Reshaping a minibinder against a STAS/SEC14 domain-containing protein

The starting design is a three-helix minibinder of 69 residues: DMEELARIYKKLRTTDLSLDELMSYMNEVKEIIKRMKRKGYSEEDIDEAWDVLDSLFLRYQVKKWRQGL

Its target is a STAS/SEC14 domain-containing protein from Bacteroidota, possibly just one domain of it: MNLYKNEFKNFDGMIYLNDEKVCIIYLKQKTTAYIAVEGFVDSATVRKLMMKTVELCSKMNVKSLLVDSSKLEVLRDEDVKWILQEVYPRFKLLPLKKIAYIKPGNTFGEISMKKLIPKNTSREFKQFSCIEEAEKWTYKSFNKINSSL

The binder's third helix lies across the target's strands and neighbouring loops and helices. Its first helix meets the target's C-terminal stretch, and its second sits beside the N-terminal helix. All structures and outcomes here are computed, with no binding measurements behind them. Each mutant is compared with the parent sequence, meaning the best design so far, and mutations always refer to the binder.

L5E changes a first-helix leucine that rests on target Ile145, and L58K a third-helix leucine lying against target Ile25, Leu27, Tyr34 and Ile131. Is this mutant at least as good as the parent sequence?

Prediction: No, it falls far short and is dropped. No reliable bound arrangement emerges. Putting charges against hydrophobic surfaces is probably costly, though the two mutations cannot be judged separately.

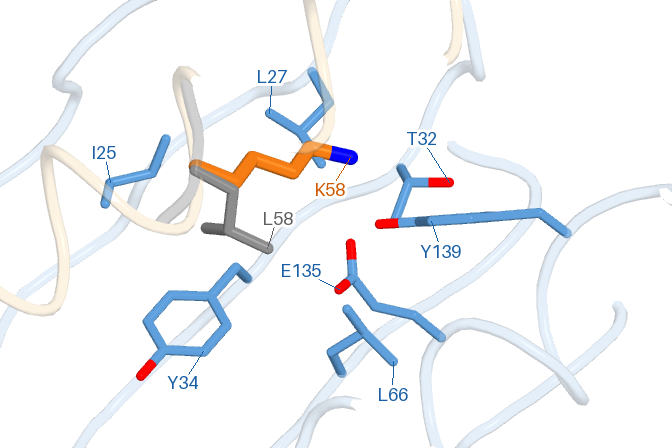
L58K, overlaid on the parent's pose, with the old side chain gray, the new one orange, and target residues including Ile25, Leu27 and Tyr34 blue. Throughout, dashed lines are the polar contacts of just the one model drawn; the description keeps to bonds found in a majority of the models.

L5M and L58M replace the same two leucines with methionine. What is the verdict on binding?

Prediction: Unfavourable; computed binding goes down, and the leucines stay. Binder Met5 still touches target Ile145, while binder Met58 loses target Ile25 and picks up Glu135. Flexible methionine may fit less snugly than branched leucine at either site.

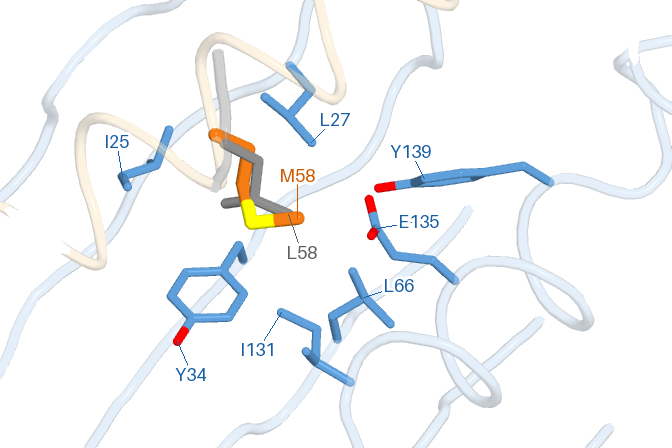
L58M among target Ile25, Leu27, Tyr34, Ile131 and Glu135.

S55A removes a third-helix hydroxyl that hydrogen-bonds to target Glu135. What happens to binding?

Prediction: Modelled binding increases, and this mutant becomes the parent sequence. Binder Ala55 only grazes target Glu135 and Phe142, while binder Tyr9 gains contact with target Asn146 and binder Asp54 with target Lys30. Alanine is small, favours helices and has no hydroxyl to strip of water, which may outweigh the lost bond.

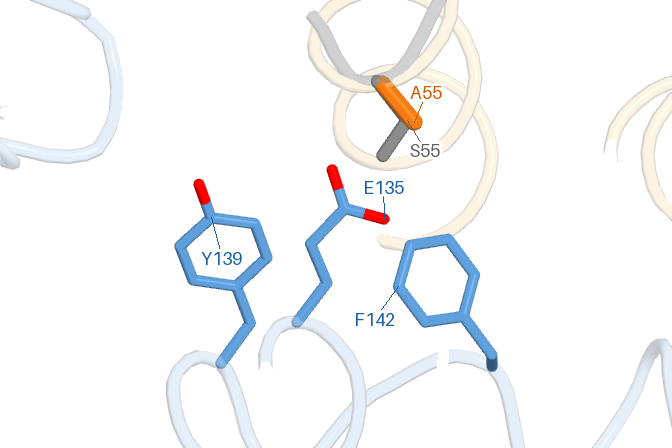
S55A beside target Glu135, Tyr139 and Phe142.

In the binder's third helix, Glu48 hydrogen-bonds to the target backbone from Phe142 to Ile145, Asp54 touches target Gln29 and Lys30, and Arg66 forms salt bridges with target Glu38 and Asp68. Does a mutant with E48L, D54G and R66Q measure up to the parent?

Prediction: No, it falls short and is set aside. Binder Leu48 reaches target Ile145 and Leu149, binder Gly54 makes little contact, and binder Gln66 hydrogen-bonds to target Glu38. The new hydrophobic contact apparently cannot repay the lost backbone bonds and salt bridges, and glycine may also loosen the helix.

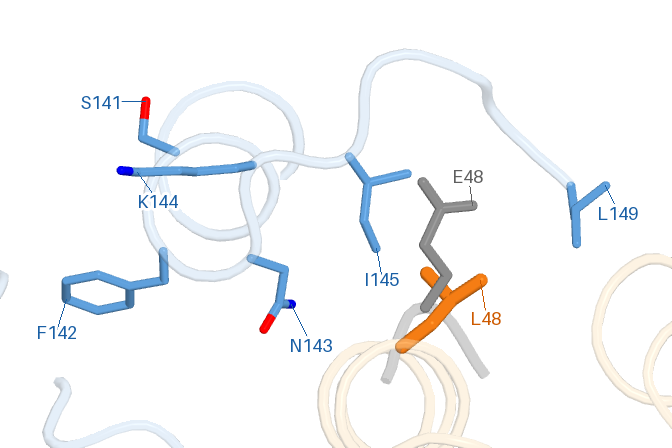
E48L near target Phe142, Lys144, Ile145 and Leu149.

D51A and D54N remove two third-helix acids. Binder Asp51 pairs with target Lys30 and hydrogen-bonds to target Ser141, while binder Asp54 lies against the target's Gln29–Lys30 loop. How should this pair be judged?

Prediction: Favourable; expected binding goes up, and both mutations join the parent sequence. Binder Ala51 rests on target Phe142, and binder Asn54 hydrogen-bonds to target Gln29 while touching target Phe11 and Lys30. Neutral residues may be easier to bury here than two neighbouring acids, even at the price of a salt bridge. Neither mutation can be credited alone.

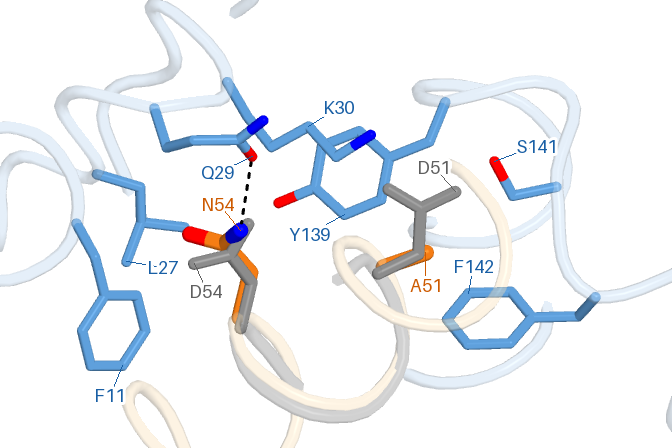
D51A and D54N with target Gln29, Lys30, Ser141 and Phe142.

N27F places an aromatic ring on the second helix, where asparagine has no lasting target contact. How does binding respond?

Prediction: Computed binding stays about level, so the parent is kept. Binder Phe27, Met23 and Met26 all gather on target Phe11. Losses elsewhere, including the salt bridge from binder Lys37 to target Glu7, may cancel the benefit.

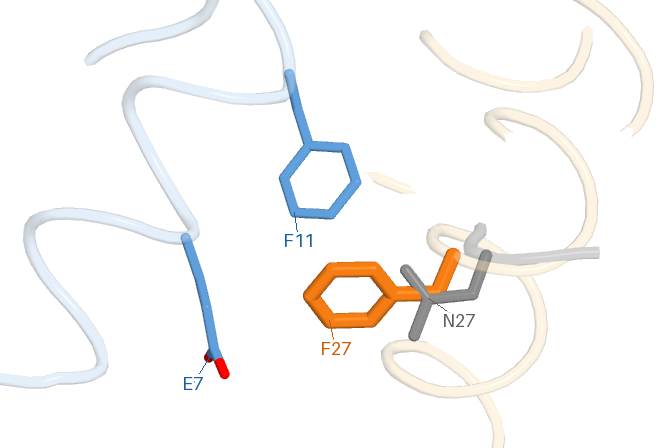
N27F near target Glu7 and Phe11.

K10R alters a first-helix lysine that leans on target Leu149, and Y41S a loop tyrosine with no regular target partner. Does this mutant hold its own against the parent?

Prediction: Yes, it roughly matches it, without replacing it. Binder Arg10 keeps the contact with target Leu149 and binder Ser41 stays unengaged, leaving the interface much the same.

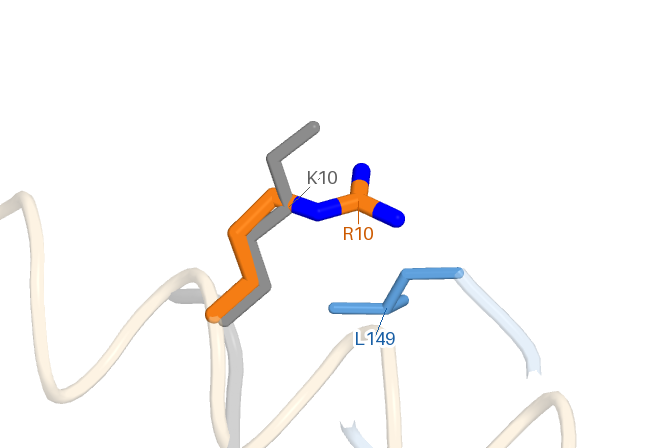
K10R beside target Leu149.

What is the verdict on K10R alone, changing only the lysine against target Leu149?

Prediction: Neutral; modelled binding is flat, and lysine stays. Either long side chain can presumably lay its carbon stem on that leucine. The comparison also suggests that Y41S has little effect.

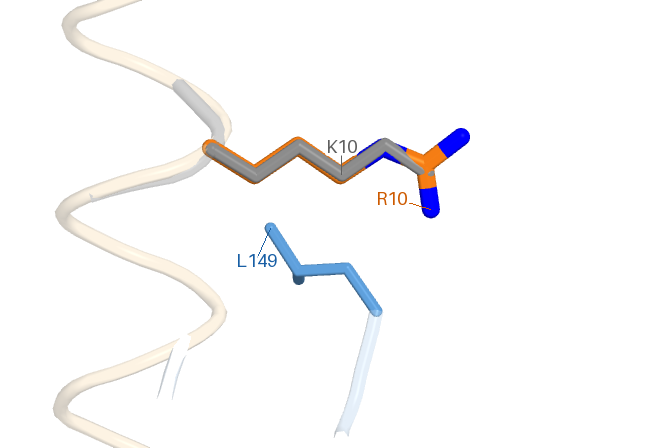
K10R as a single mutation, with target Leu149.

Y9Q replaces a first-helix ring lying on target Phe142 and Ile145, K34F a second-helix lysine skimming target Leu3, Tyr4 and Glu7, and L53F a third-helix leucine against target Phe8 and Phe11. What do they do to binding?

Prediction: Expected binding decreases, and none is kept. The binder shifts, its Gln9 and Phe34 find no stable partners, and its Phe53 meets target Asp12. Binder Ala6 and Lys10 also lose their hold on the target's C-terminal helix. Losing the tyrosine ring or enlarging position 53 could each contribute.

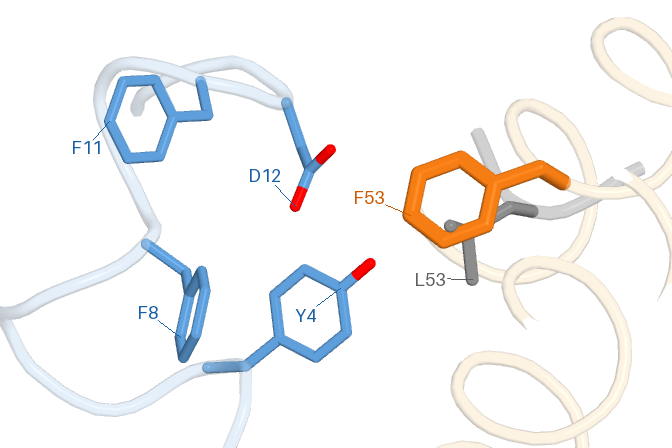
L53F among target Tyr4, Phe8, Phe11 and Asp12.

N27F and K34N change the second helix's unengaged asparagine and the lysine that brushes the target's N-terminal helix. Is the result at least the parent's equal?

Prediction: Yes, it is about even, and the parent stands. The cluster around target Phe11 forms again, while binder Asn34 makes no persistent contact. This resembles N27F alone, suggesting that binder Lys34 contributes little.

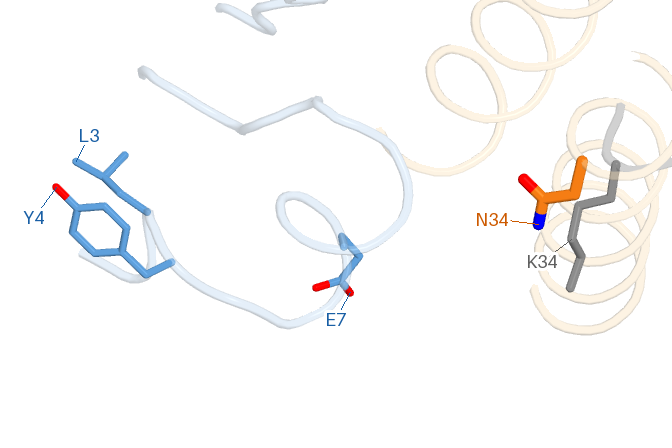
K34N near target Leu3, Tyr4 and Glu7.

Early in the third helix, E44P removes a salt bridge to target Lys144, and E48D shortens the acid that bonds to the target backbone from Phe142 to Ile145. How does this mutant rate?

Prediction: Neutral; computed binding hardly moves, and neither mutation is adopted. Binder Pro44 leaves the target alone, and binder Asp48 bonds only to the backbone of target Phe142. The lost polar contacts may be worth little where water competes for them.

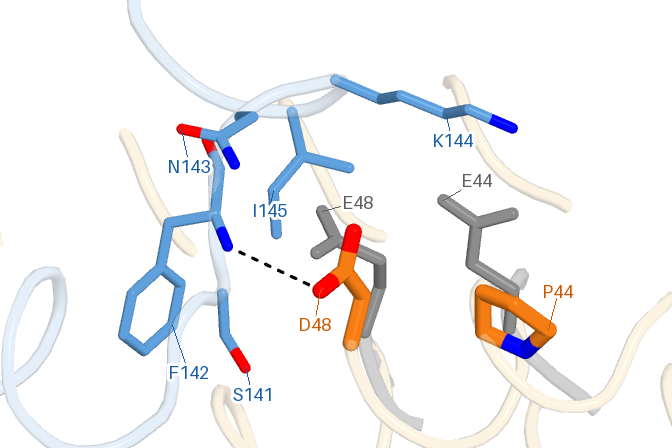
E48D and E44P beside target Ser141 through Ile145.

N27F, at the unengaged second-helix site, now comes with two third-helix mutations. D47S replaces an acid bonded to target Lys30 and Ser141, and Q61A trims a glutamine lying on target Ile15 and Ile25. What becomes of binding?

Prediction: Modelled binding increases, and all three enter the parent sequence. Binder Ser47 hydrogen-bonds to target Lys30, binder Ala61 still meets both isoleucines, and the cluster on target Phe11 returns. Since N27F alone is neutral, the gain probably needs at least one of the others, perhaps through shedding a charge or taking a polar amide off a hydrophobic surface.

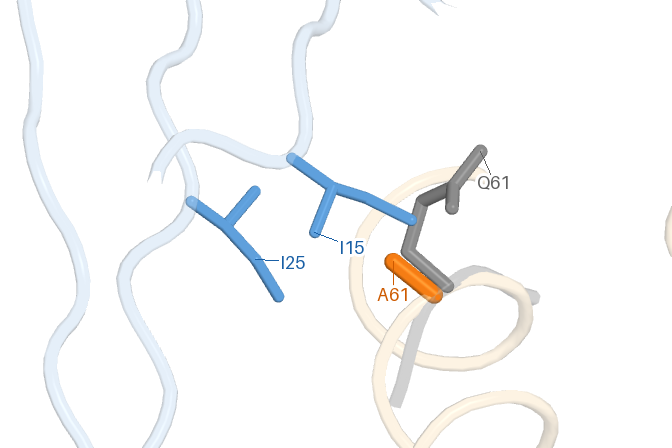
Q61A against target Ile15 and Ile25.

A6I enlarges a first-helix alanine touching target Ile145 and Leu149, and A55N enlarges the third-helix alanine close to target Glu135 and Phe142. Can this mutant keep pace with the parent?

Prediction: No, it falls far behind and is discarded. Binder Ile6 retains only target Ile145, binder Asn55 presses on target Phe142, and binder Asn54 loses its bond to the backbone of target Gln29. Extra bulk at either site may disturb how the helices sit.

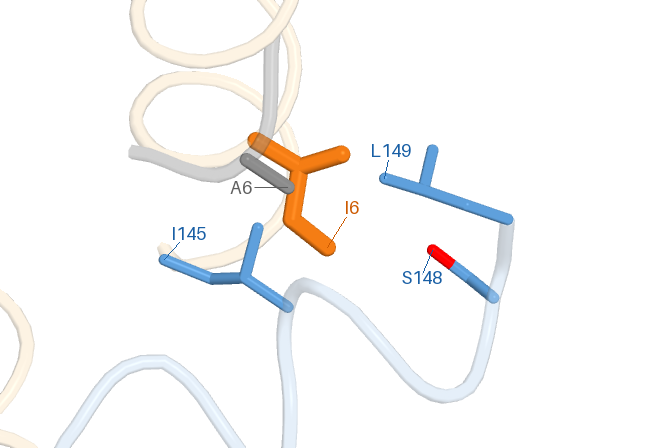
A6I beside target Ile145, Ser148 and Leu149.

F57N replaces a third-helix ring that spans target Glu7, Phe11, Gly13, Met14, Ile25 and Leu27. What verdict does it earn?

Prediction: Unfavourable; expected binding goes down, so phenylalanine stays. Binder Asn57 touches only target Phe11, from which binder Met23, Met26 and Phe27 withdraw. The ring probably both fills space between the target's helix and strands and supports the neighbouring cluster.

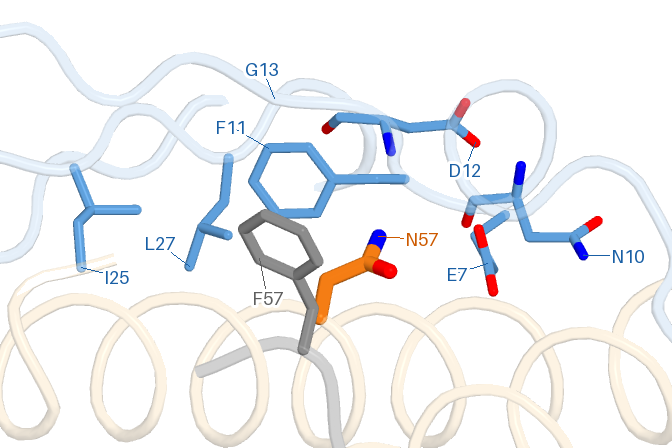
F57N among target Glu7, Phe11, Gly13, Ile25 and Leu27.

N54A removes a third-helix amide that touches target Leu27 and hydrogen-bonds to target Tyr139 and the backbone of target Gln29. What is the effect on binding?

Prediction: Computed binding decreases, and asparagine is retained. Binder Ala54 scarcely reaches target Leu27, Lys30 and Tyr139. A methyl group can make neither hydrogen bond, which likely accounts for the drop.

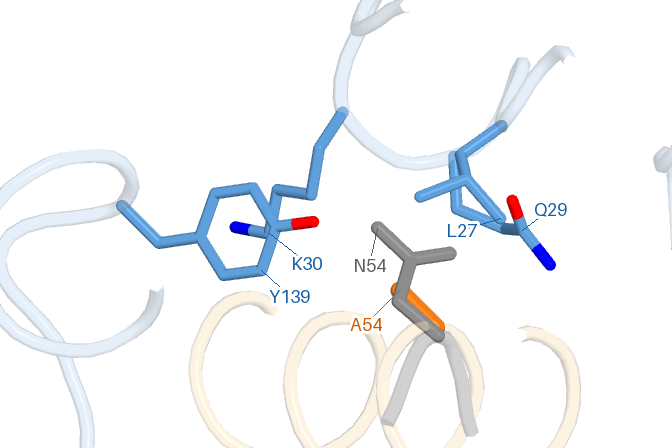
N54A with target Leu27, Gln29, Lys30 and Tyr139.

N54L swaps that same hydrogen-bonding amide for a hydrophobic side chain of similar size. Does it reach the parent's standard?

Prediction: No, it misses by a wide margin and is not kept. Binder Leu54 contacts target Leu27, Gln29 and Lys30 but offers no side-chain hydrogen bonds. It may shield polar groups from water without satisfying them, which would explain a heavier penalty than alanine's.

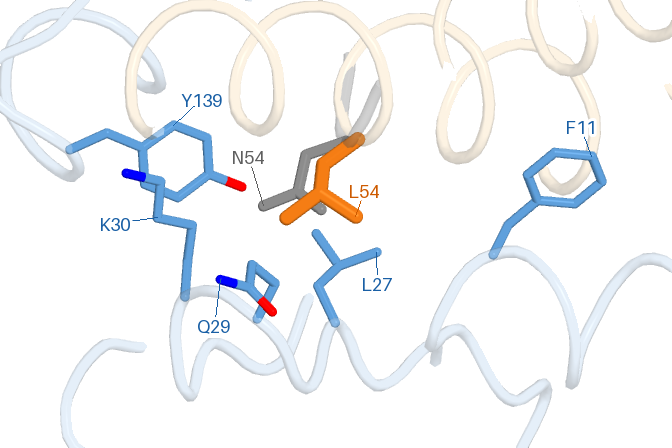
N54L with target Phe11, Leu27, Gln29, Lys30 and Tyr139.

Late in the third helix, A61F enlarges the alanine on target Ile15 and Ile25, and R66H replaces the arginine paired with target Glu38. What is the judgement here?

Prediction: Unfavourable; modelled binding weakens, and the parent remains. Binder Phe61 adds contacts with target Asn18 and Cys23, and binder His66 holds target Glu38 by a hydrogen bond in place of the salt bridge. Binder Asn54 also loses both its hydrogen bonds. The ring may displace the helix, or the lost charge pair may matter more.

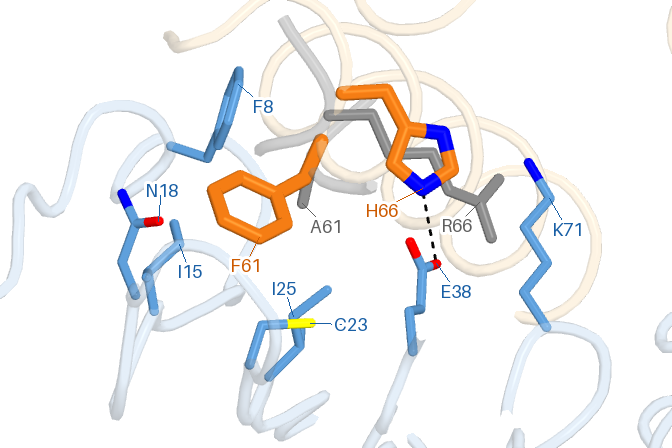
A61F and R66H near target Ile15, Asn18, Ile25, Glu38 and Lys71.

L5I changes a first-helix leucine that now just grazes target Ile145. In the third helix, E44A removes an acid that now lacks a regular partner, and K64L removes a salt bridge to target Glu7. Where does binding go?

Prediction: Expected binding decreases, and the mutant is dropped. Binder Ile5 and Ala44 change little locally, while binder Leu64 settles on target Tyr4 and Phe8. Binder Asn54 loses target Leu27 and its bond to target Gln29. That disturbance and the missing salt bridge are plausible causes, though no mutation is isolated.

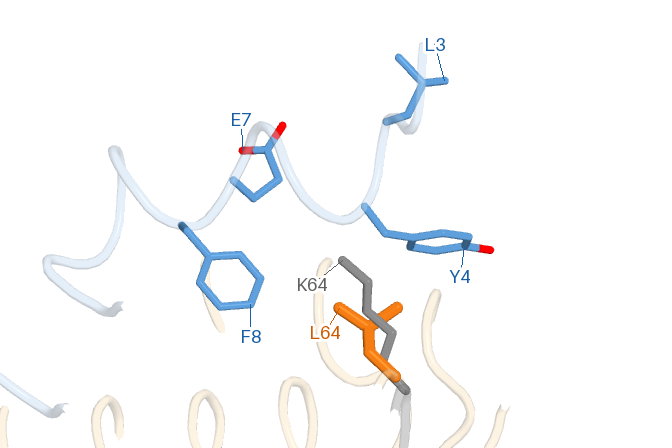
K64L beside target Leu3, Tyr4, Glu7 and Phe8.

The best design overall carries N27F, D47S, D51A, D54N, S55A and Q61A, and is predicted to bind far better than the start: DMEELARIYKKLRTTDLSLDELMSYMFEVKEIIKRMKRKGYSEEDISEAWAVLNALFLRYAVKKWRQGL

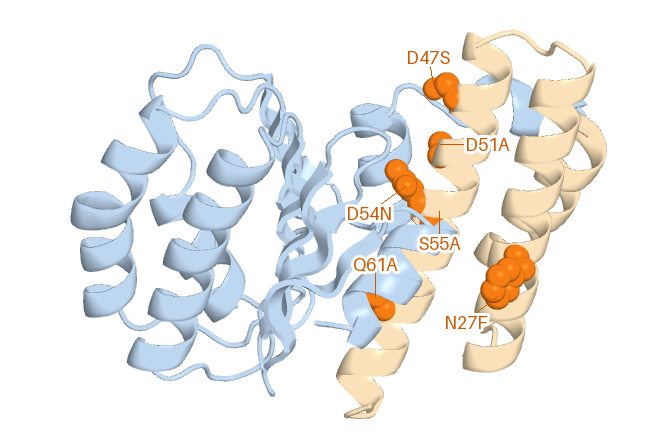
The final complex, with the target pale blue, the binder pale orange, and side chains that differ from the start as orange spheres.

The predictions favour a binder whose third helix carries the interface. The clearest preferences are binder Phe57, spreading a ring across the target's strands and N-terminal helix, and binder Asn54, hydrogen-bonding to target Gln29 and Tyr139. Small residues suit the positions nearby: alanine at binder position 55 and, on evidence from combined mutations, at 51 and 61, with serine at 47.

Combined mutations also support keeping binder Leu58 on the hydrophobic strand surface, binder Ala6 and Tyr9 against the target's C-terminal stretch, an acid at binder position 48, and binder Lys64 and Arg66 opposite target Glu7 and Glu38. Binder Trp50 and Trp65 sit in the interface too, but are untested. The predictions discourage charges on hydrophobic patches, bulk at the small binder positions 6, 55 and 61, and nonpolar replacements for binder Asn54. Added hydrophobic contact is no guarantee of a predicted gain, especially when it costs a well-placed hydrogen bond or salt bridge.